# Substitutions in a minibinder against an Asp23/Gls24 family protein

The target is an Asp23/Gls24 family envelope stress response protein from Candidatus Bipolaricaulota.

Target sequence: MARDEELIGESPEEGQISISRDVIATIAGLAAVDVAGVAPPRGGTMPRGEAVRRLVEVELSEGRVRLALKVGVLYGHAVQEVAQALQTRVKAEVEKMTALPVDEVNVEVVRVVFPEEGRRKGRSS

Starting binder sequence: MSDEEVLRLLLEMMGPPGESVYRLDPALAELPGRIAMTLESDSGRRFRAEARRVAVGDPDLYRYERTVSVVEQ

Folding the sequences together gives this model.
């Protein structure tokens, strides 16, 4: 059973392809920040561009990827739903962009951010 | 926040184990992964809740089992 047509566009003549942990982390981080309910894990604004890598720990071994995300969540969002969306979106984007299988996406929520609470708990006296 | 306030918020955000049942996203059917929440109080003590998906007899549904602990420094 030949499946030659499944290999269209996957020619060996593409030269060497090397996927770094930093690239994987960037892909994962960009996907993560777009998920509804995700907030910065630390005070300040959400990381942008390559800084999104700060949200992501990458383990790459034998061509397989394991990811750990560290994020905040907006109060009023169900953590399980946000985490499921994170796991789904990040796995999909990393596999799509790198063609590497993602075996694990762990989600660690380290902060709760309260919408509309402009005065801050960080201003305690 | 005080230790008590942090713990209360943690339990509110992660919820107690309950009858809530969620639809399993097919992309996650074979993806093991932890969901955890760790918050720190003003005293520096950290509280952690972990959750894992548990089957409920329907292949499209699951629930979360949750545990809570104090993280020693």
């Amino acid at each position: 059973m030949a499946r030659d047509e499944e290999l269209i566009g996957e020619s060996p003549e593409e030269g060497q392809i090397s996927i770094s942990r930093d690239v994987i982390a960037t892909i994962a981080g960009l996907a993560a920040v777009d998920v509804a309910g995700v907030a910065p894990p630390r005070g300040g604004t959400m990381p942008r561009g390559e800084a999104v890598r700060r949200l992501v720990e990458v383990e790459l071994s034998e061509g397989r990827v394991r990811l750990a995300l560290k994020v905040g969540v907006l109060y009023g969002h169900a953590v399980q739903e946000v985490a499921q969306a994170l796991q789904t979106r990040v796995k999909a984007e990393v596999e799509k962009m790198t063609a590497l299988p993602v075996d694990e996406v762990n989600v660690e929520v380290v902060r709760v951010v309260f919408p509309e609470e402009g005065r801050r708990k960080g201003r305690s006296s | 926040m005080s230790d008590e306030e942090v713990l209360r918020l943690l339990l509110e955000m992660m919820g107690p184990p309950g009858e809530s049942v969620y639809r399993l996203d097919p992309a996650l059917a074979e993806l093991p992964g932890r969901i955890a929440m760790t918050l720190e109080s003003d005293s520096g003590r950290r509280f952690r809740a972990e959750a894992r998906r548990v089957a409920v007899g329907d292949p499209d549904l699951y629930r979360y089992e949750r545990t809570v602990s104090v993280v020693e420094q």

All structures here are computed, and so are the effects on binding, none of which has been measured in an experiment.

## P32L and M37K

The starting binder is the current lead. How does it respond to P32L in a loop and M37K in its first strand?

Prediction: The mutant ranks far worse and is dropped. Binder Met37 originally packs against target Val79 and Val109, while Pro32 only grazes target Asp103 to Val105. The mutant has no reliable modeled complex, and this pair alone cannot show which substitution is responsible.

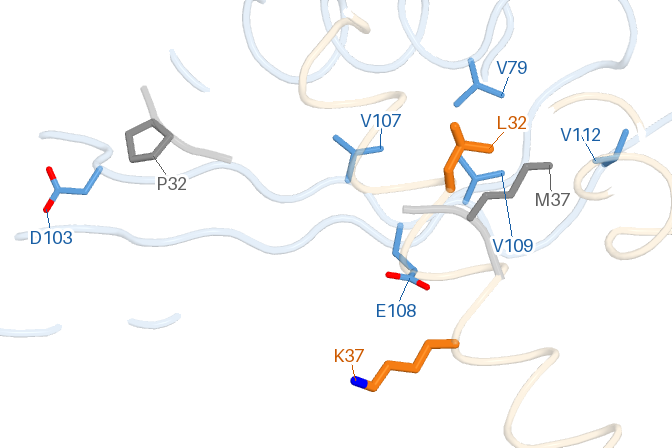
M37K and P32L overlaid on the lead's pose, with old side chains gray, new ones orange, and target residues, including Val79, Asp103 and Val109, blue. The close-ups each come from a single predicted structure, whose polar contacts are dashed; a bond that most other predictions lack is treated as absent in the text.

## D25V and L39P

What follows from D25V in a loop and L39P in the first strand?

Prediction: Binding is predicted to be weaker, so the lead stays. Binder Val25 loses the aspartate's hydrogen bond to target Thr88, and Pro39 gives up the leucine's packing on target Arg111 and Val112. Either loss could matter, as could proline's poor fit in strands.

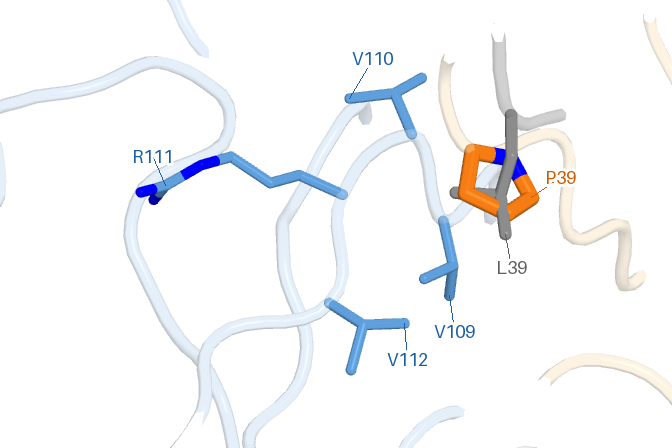
L39P beside target Val109, Val110, Arg111 and Val112.

## M37K

What does M37K do on its own?

Prediction: This mutant is expected to be a far weaker binder and is discarded. It cannot be placed on the target with confidence, even with binder Pro32 intact. The hydrophobic patch formed by target Val79 and Val109 suits methionine, and burying a charged lysine there is probably costly.

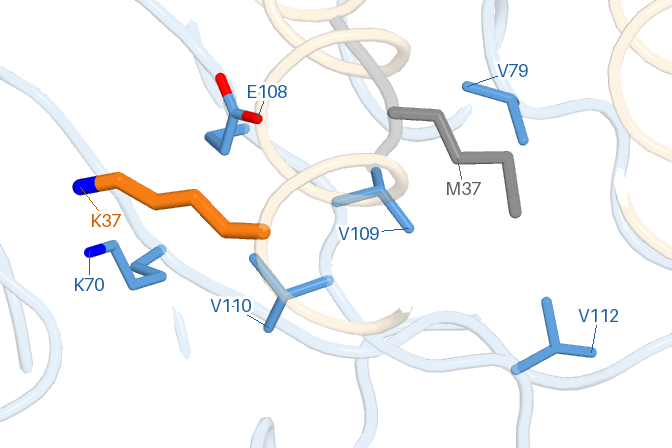
M37K overlaid on the lead's pose, near target Val79, Val109 and Val112.

## M13S and R34F

How does the binder fare with M13S in its first helix and R34F in a loop?

Prediction: It ranks about the same, and the lead is retained. Binder Ser13 keeps contact with target Val79 and adds a backbone hydrogen bond to Gln80, but loses Val73, Tyr75 and Val112. Binder Leu9 and Glu12 also release target Phe114 and Tyr75, respectively. Phe34 preserves the backbone bonds to target Asn106 and Val107, which evidently do not require arginine.

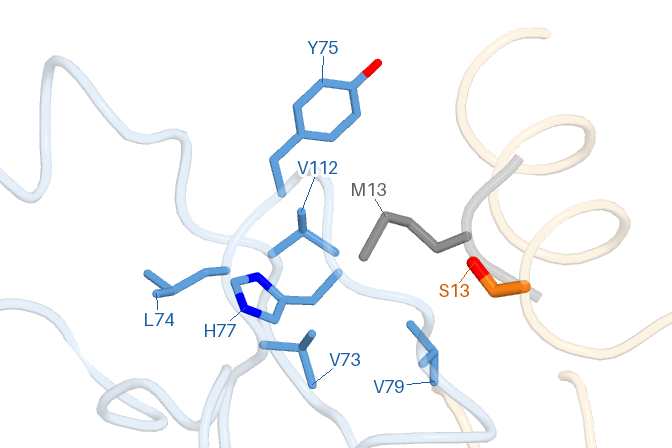
M13S among target Val73, Tyr75, Val79 and Val112.

## A27I and R66G

What is the effect of A27I in a loop with R66G in the third strand?

Prediction: Predicted binding is essentially unchanged, and neither substitution is kept. Binder Ile27 packs against target Thr88, Lys91 and Ala92, a surface that alanine hardly reaches, and binder Asp25 gains a backbone hydrogen bond to target Gln84. Position 66 has no lasting contact either way. Added contact need not improve a design.

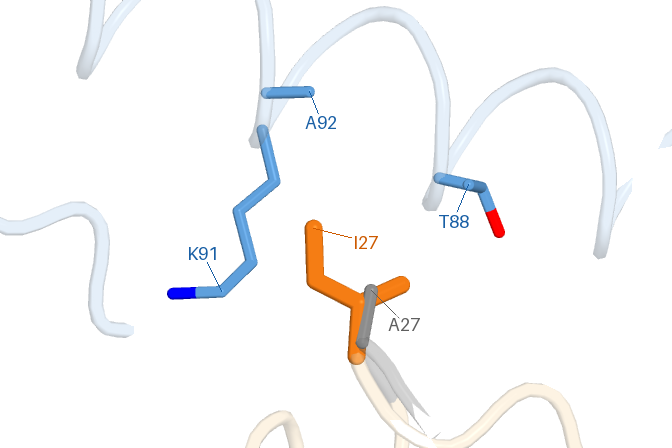
A27I next to target Thr88, Lys91 and Ala92.

## L9F and Y22R

Where does a mutant with L9F in the first helix and Y22R in a loop rank?

Prediction: It ranks far worse and is set aside. In the lead, binder Leu9 rests on target Tyr75, Val112 and Phe114, and binder Tyr22 on target Gln80 and Glu81. No dependable pose emerges for the mutant. Crowding by phenylalanine or the new charge on arginine could be responsible.

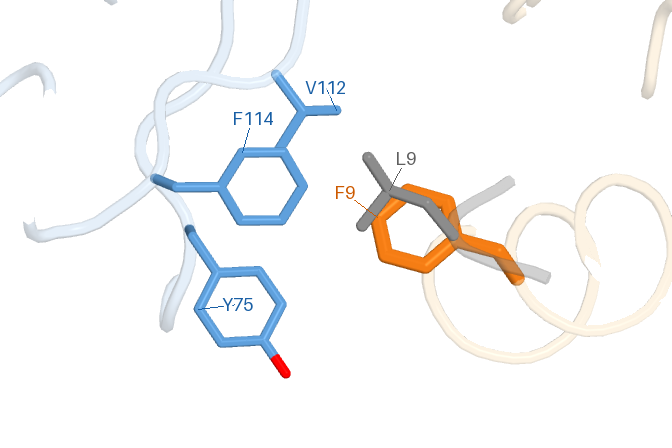
L9F with target Tyr75, Val112 and Phe114.

## D25N and L31I

How do the loop substitutions D25N and L31I affect the binder?

Prediction: The mutant is predicted to bind about as well as the current lead, which stays. Binder Asn25 lets go of target Thr88. Ile31 keeps target Lys91 and reaches Gln87, but loses the leucine's contacts along Val102 to Val105. The hydrogen bond to Thr88 therefore looks dispensable, at least in this combination.

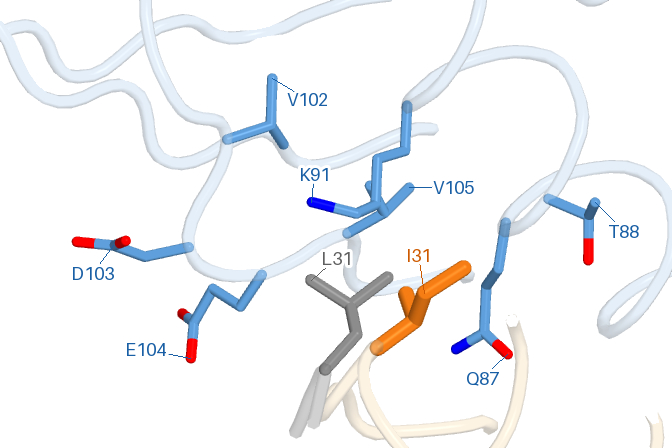
L31I near target Gln87, Lys91 and Val102 to Val105.

## L24M and M37S

What happens when L24M in a loop accompanies M37S in the first strand?

Prediction: A far weaker binder is expected, so the lead stands. The mutant's placement is uncertain. Binder Leu24 only brushes target Gln84, whereas serine is too small and polar to reproduce Met37's packing on target Val79 and Val109. Given the M37K result, position 37 is the likelier cause, although M37S is not isolated.

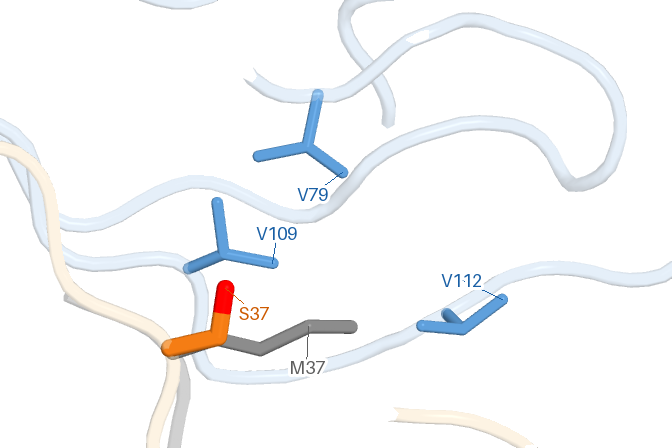
M37S facing target Val79, Val109 and Val112.

## M13I

How does M13I, in the first helix, compare with the current lead?

Prediction: It is predicted to bind worse and is not kept. Binder Ile13 holds target Val79 and Val112 but loses Val73 and Tyr75, and neighboring Met14 comes off target Val79. Since serine is tolerated here alongside R34F, lost packing alone is an incomplete explanation. Isoleucine's branching near the backbone may disturb the local fit.

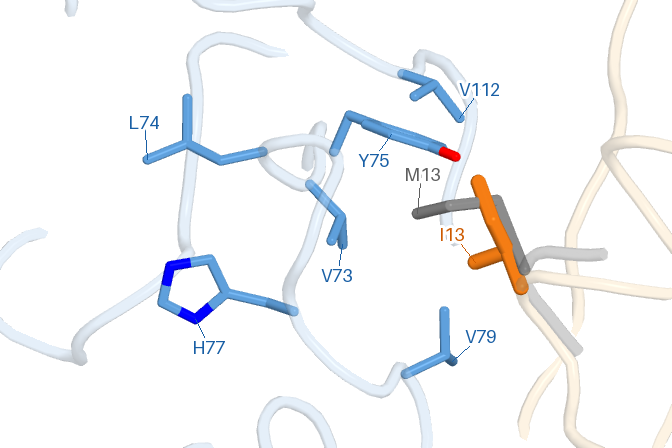
M13I among target Val73, Tyr75, Val79 and Val112.

## R66F and S69E

What do R66F and S69E, both in the third strand, do to the ranking?

Prediction: The mutant ranks about level with the lead and does not replace it. Neither original residue touches the target consistently. Binder Phe66 merely skims target Gln80 and Glu69 makes no lasting contact, so these positions appear peripheral.

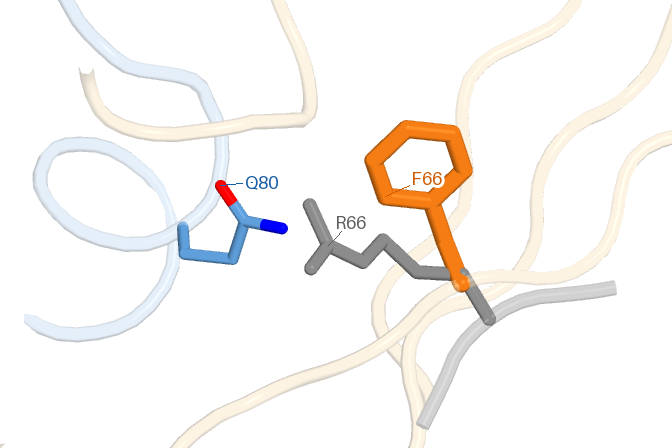
R66F near target Gln80.

## Y64W

What comes of exchanging one aromatic residue for another with Y64W, in the third strand?

Prediction: The mutant is predicted to bind more tightly and becomes the current lead. Binder Tyr64 packs on target Gln80, while Trp64 spans both Gln80 and Gln84, suggesting that the broader ring covers this helix better. Nearby contacts rearrange: binder Arg53 moves its hydrogen bond from target Gln87 to Gln84, and binder Leu31 replaces Leu28 against target Gln87 while leaving Asp103.

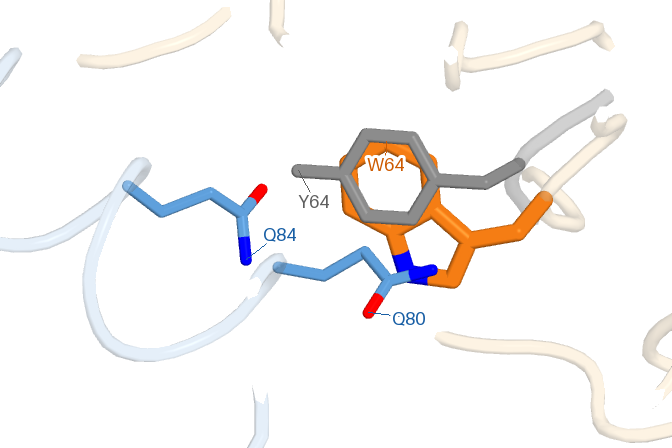
Y64W against target Gln80 and Gln84.

## P17S and P32A

With Trp64 in place, what is the effect of replacing loop prolines through P17S and P32A?

Prediction: The result is expected to be a stronger binder, and both substitutions are carried forward. Binder Pro32 rests on target Asp103, whereas Ala32 forms backbone hydrogen bonds with Asp103 and Val105 and packs on Glu104. Alanine has the backbone NH that proline lacks, which plausibly extends the pairing with the target's strand. Position 17 has no stable contact before or after, but an indirect contribution remains possible.

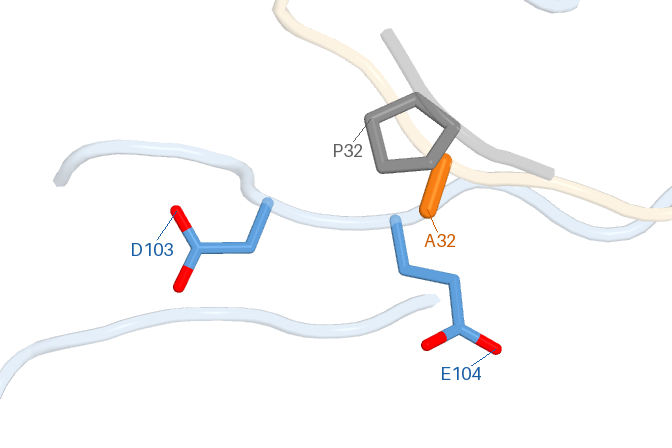
P32A beside target Asp103 and Glu104.

## L31F

How does the new lead respond to L31F, in the loop beside binder Ala32?

Prediction: The mutant is predicted to bind more weakly, so leucine stays. Binder Phe31 retains most of the leucine's contacts but loses target Val102, and binder Ala32 loses its backbone bond to target Val105. The bulkier ring may push the loop out of alignment.

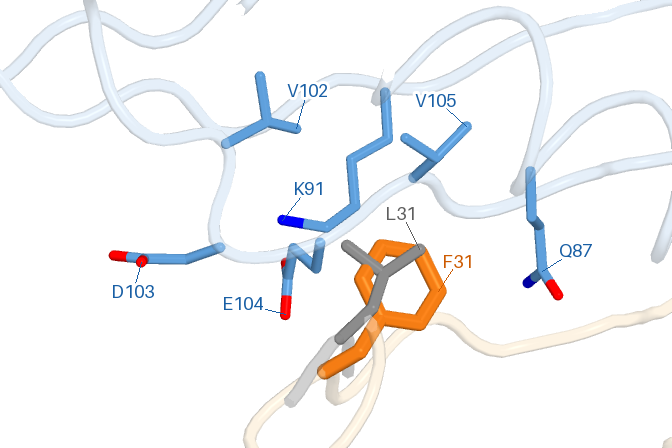
L31F with target Gln87, Lys91 and Val102 to Val105.

## M14I and T38W

What results from M14I in a loop and T38W in the first strand?

Prediction: This pair ranks far worse and is rejected. In the lead, binder Met14 packs on target Val79 and makes a backbone hydrogen bond to Gln80. Binder Thr38 hydrogen-bonds to target Glu108 and pairs with the Val109 backbone. The mutant yields no trustworthy complex, so branching at 14 and replacing a small hydroxyl side chain with a large ring at 38 both remain possible causes.

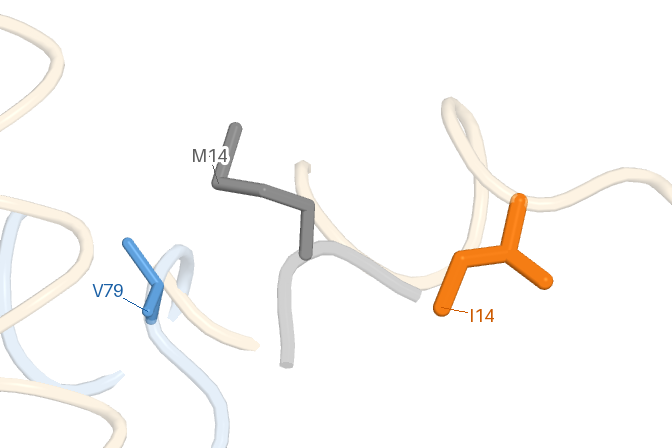
M14I overlaid on the lead's pose, beside target Val79.

## L28N and A51H

How does L28N in a loop fare together with A51H in the second strand?

Prediction: The mutant is expected to be a weaker binder, and the lead is unchanged. Binder Asn28 loses the leucine's packing on target Gln84, and binder Leu31 comes away from target Gln87, Glu104 and Val105. Position 51 only grazes target Gln80 in either form. Leu28 may help seat the loop, though its effect is not separated from that of A51H.

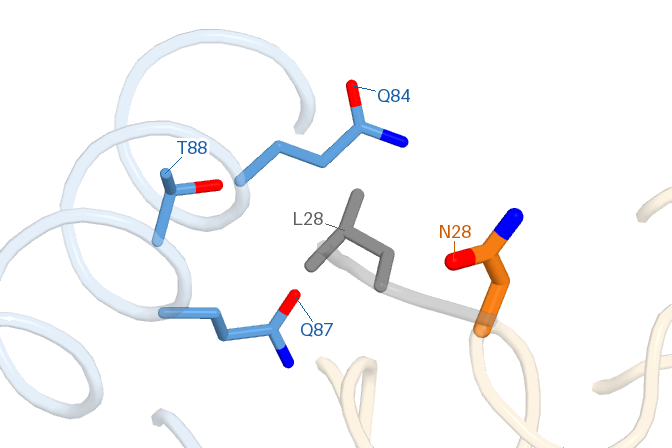
L28N near target Gln84, Gln87 and Thr88.

## E12S and L39F

What happens with E12S in the first helix and L39F in the first strand?

Prediction: The design is predicted to bind worse, and neither substitution is adopted. Binder Ser12 loses the glutamate's hydrogen bond and most of its contact with target Tyr75. Phe39 keeps target Arg111 and Val112 and adds Val109 and Val110. The contacts do not settle which change is harmful.

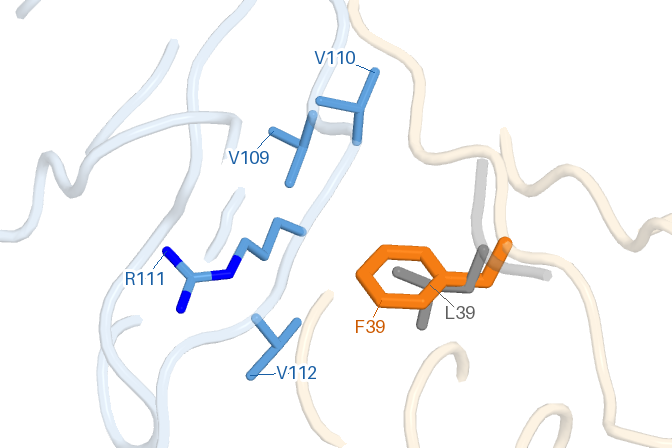
L39F along target Val109 to Val112.

## L39Y

What does L39Y alone do at that strand position?

Prediction: It ranks about the same, so Leu39 remains. Binder Tyr39 keeps target Val112 but loses Arg111, and binder Met37 leaves target Val79. Gains elsewhere may compensate: binder Pro16, through its backbone, and Trp64 hydrogen-bond to target Gln80, while binder Leu28 reaches target Gln87.

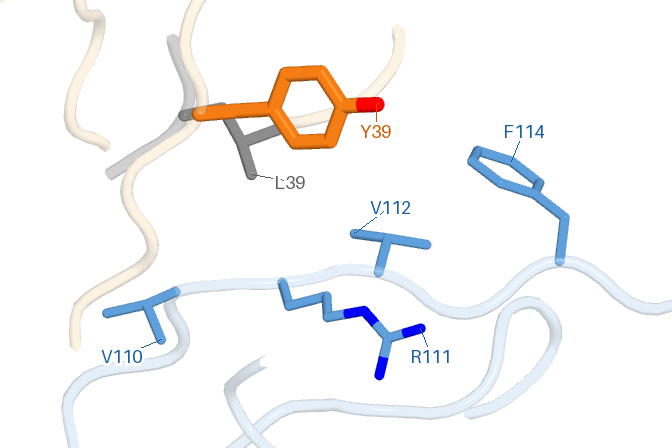
L39Y near target Val110, Arg111, Val112 and Phe114.

## E12A and D58E

How does the binder fare with E12A in the first helix and D58E in a loop?

Prediction: It is predicted to bind better, making this mutant the current lead. Binder Ala12 gives up the hydrogen bond and packing with target Tyr75, and position 58 has no regular contact in either form. Elsewhere, binder Met14 now packs on target Gln80, Gly15 takes over its backbone bond to that residue, and binder Tyr22 hydrogen-bonds to target Gln84. This resettling may explain the gain, but neither substitution can be credited alone.

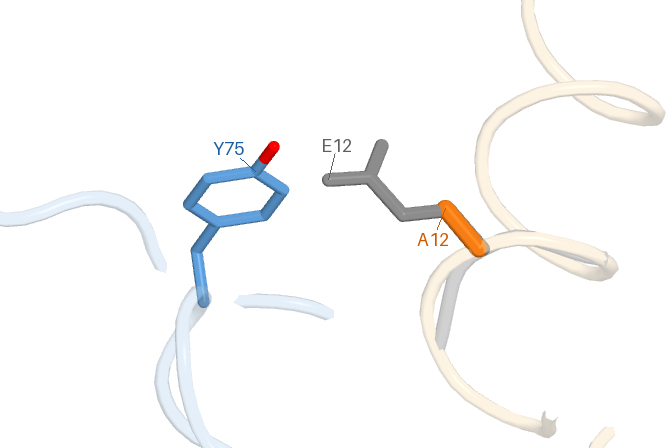
E12A beside target Tyr75.

## S20I and W64F

What is the effect of S20I in a loop with W64F in the third strand?

Prediction: The mutant is predicted to bind far more weakly and is dropped. Like tryptophan, binder Phe64 packs on target Gln80 and Gln84, and position 20 still has no persistent contact. The backbone bond to target Gln80 reverts from binder Gly15 to Met14, which stops packing there. The smaller ring may support this loop less well, but these modest shifts do not fully explain so large a loss, and S20I may contribute.

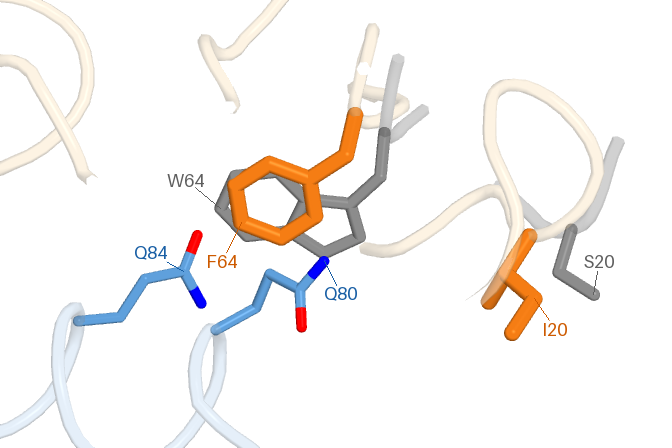
W64F and S20I with target Gln80 and Gln84.

## The final design

The best design overall carries E12A, P17S, P32A, D58E and Y64W. It ranks far better than the starting binder, and its interface is modeled with confidence.

Final binder sequence: MSDEEVLRLLLAMMGPSGESVYRLDPALAELAGRIAMTLESDSGRRFRAEARRVAVGEPDLYRWERTVSVVEQ

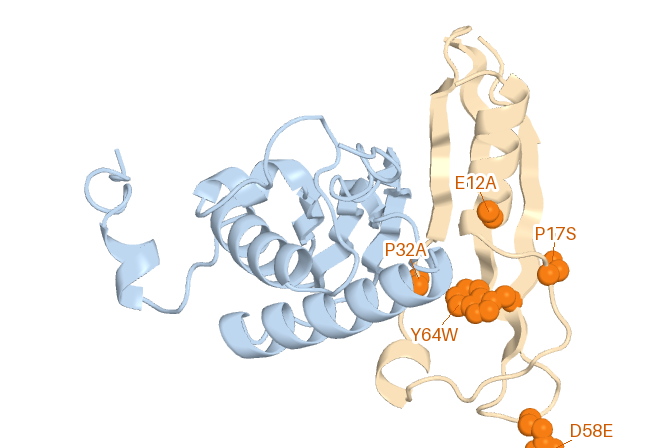
The final complex, with the target pale blue, the binder pale orange and the side chains that differ from the start as orange spheres.

## What this target wants from a binder

The predictions favor a binder that pairs its backbone with the target from Asp103 to Val109, here through binder Ala32, Arg34, Ala36 and Thr38. A residue with a free backbone NH appears preferable to proline at 32. Alongside this pairing, target Glu108 takes a hydrogen bond from binder Thr38 and forms a salt bridge with binder Arg48.

They also favor flexible, nonpolar side chains over the target's hydrophobic surface. Binder Met37, on target Val79 and Val109, is the clearest case, with binder Leu9, Met13, Met14 and Leu39 covering the surrounding patch. Along the target helix from Gln80 to Lys91, the favored arrangement is a broad tryptophan ring at binder position 64, leucines at 28 and 31, and hydrogen bonds from Tyr22 and Arg53.

Single substitutions argue against lysine at binder position 37, isoleucine at 13 and phenylalanine at 31. Paired substitutions cast less certain doubt on serine at 37, asparagine at 28, proline at 39 and phenylalanine at 64, as well as on L9F with Y22R and M14I with T38W. Extra contact at the margins brings no evident predicted gain, and the side-chain hydrogen bonds to target Tyr75 and Thr88 appear expendable.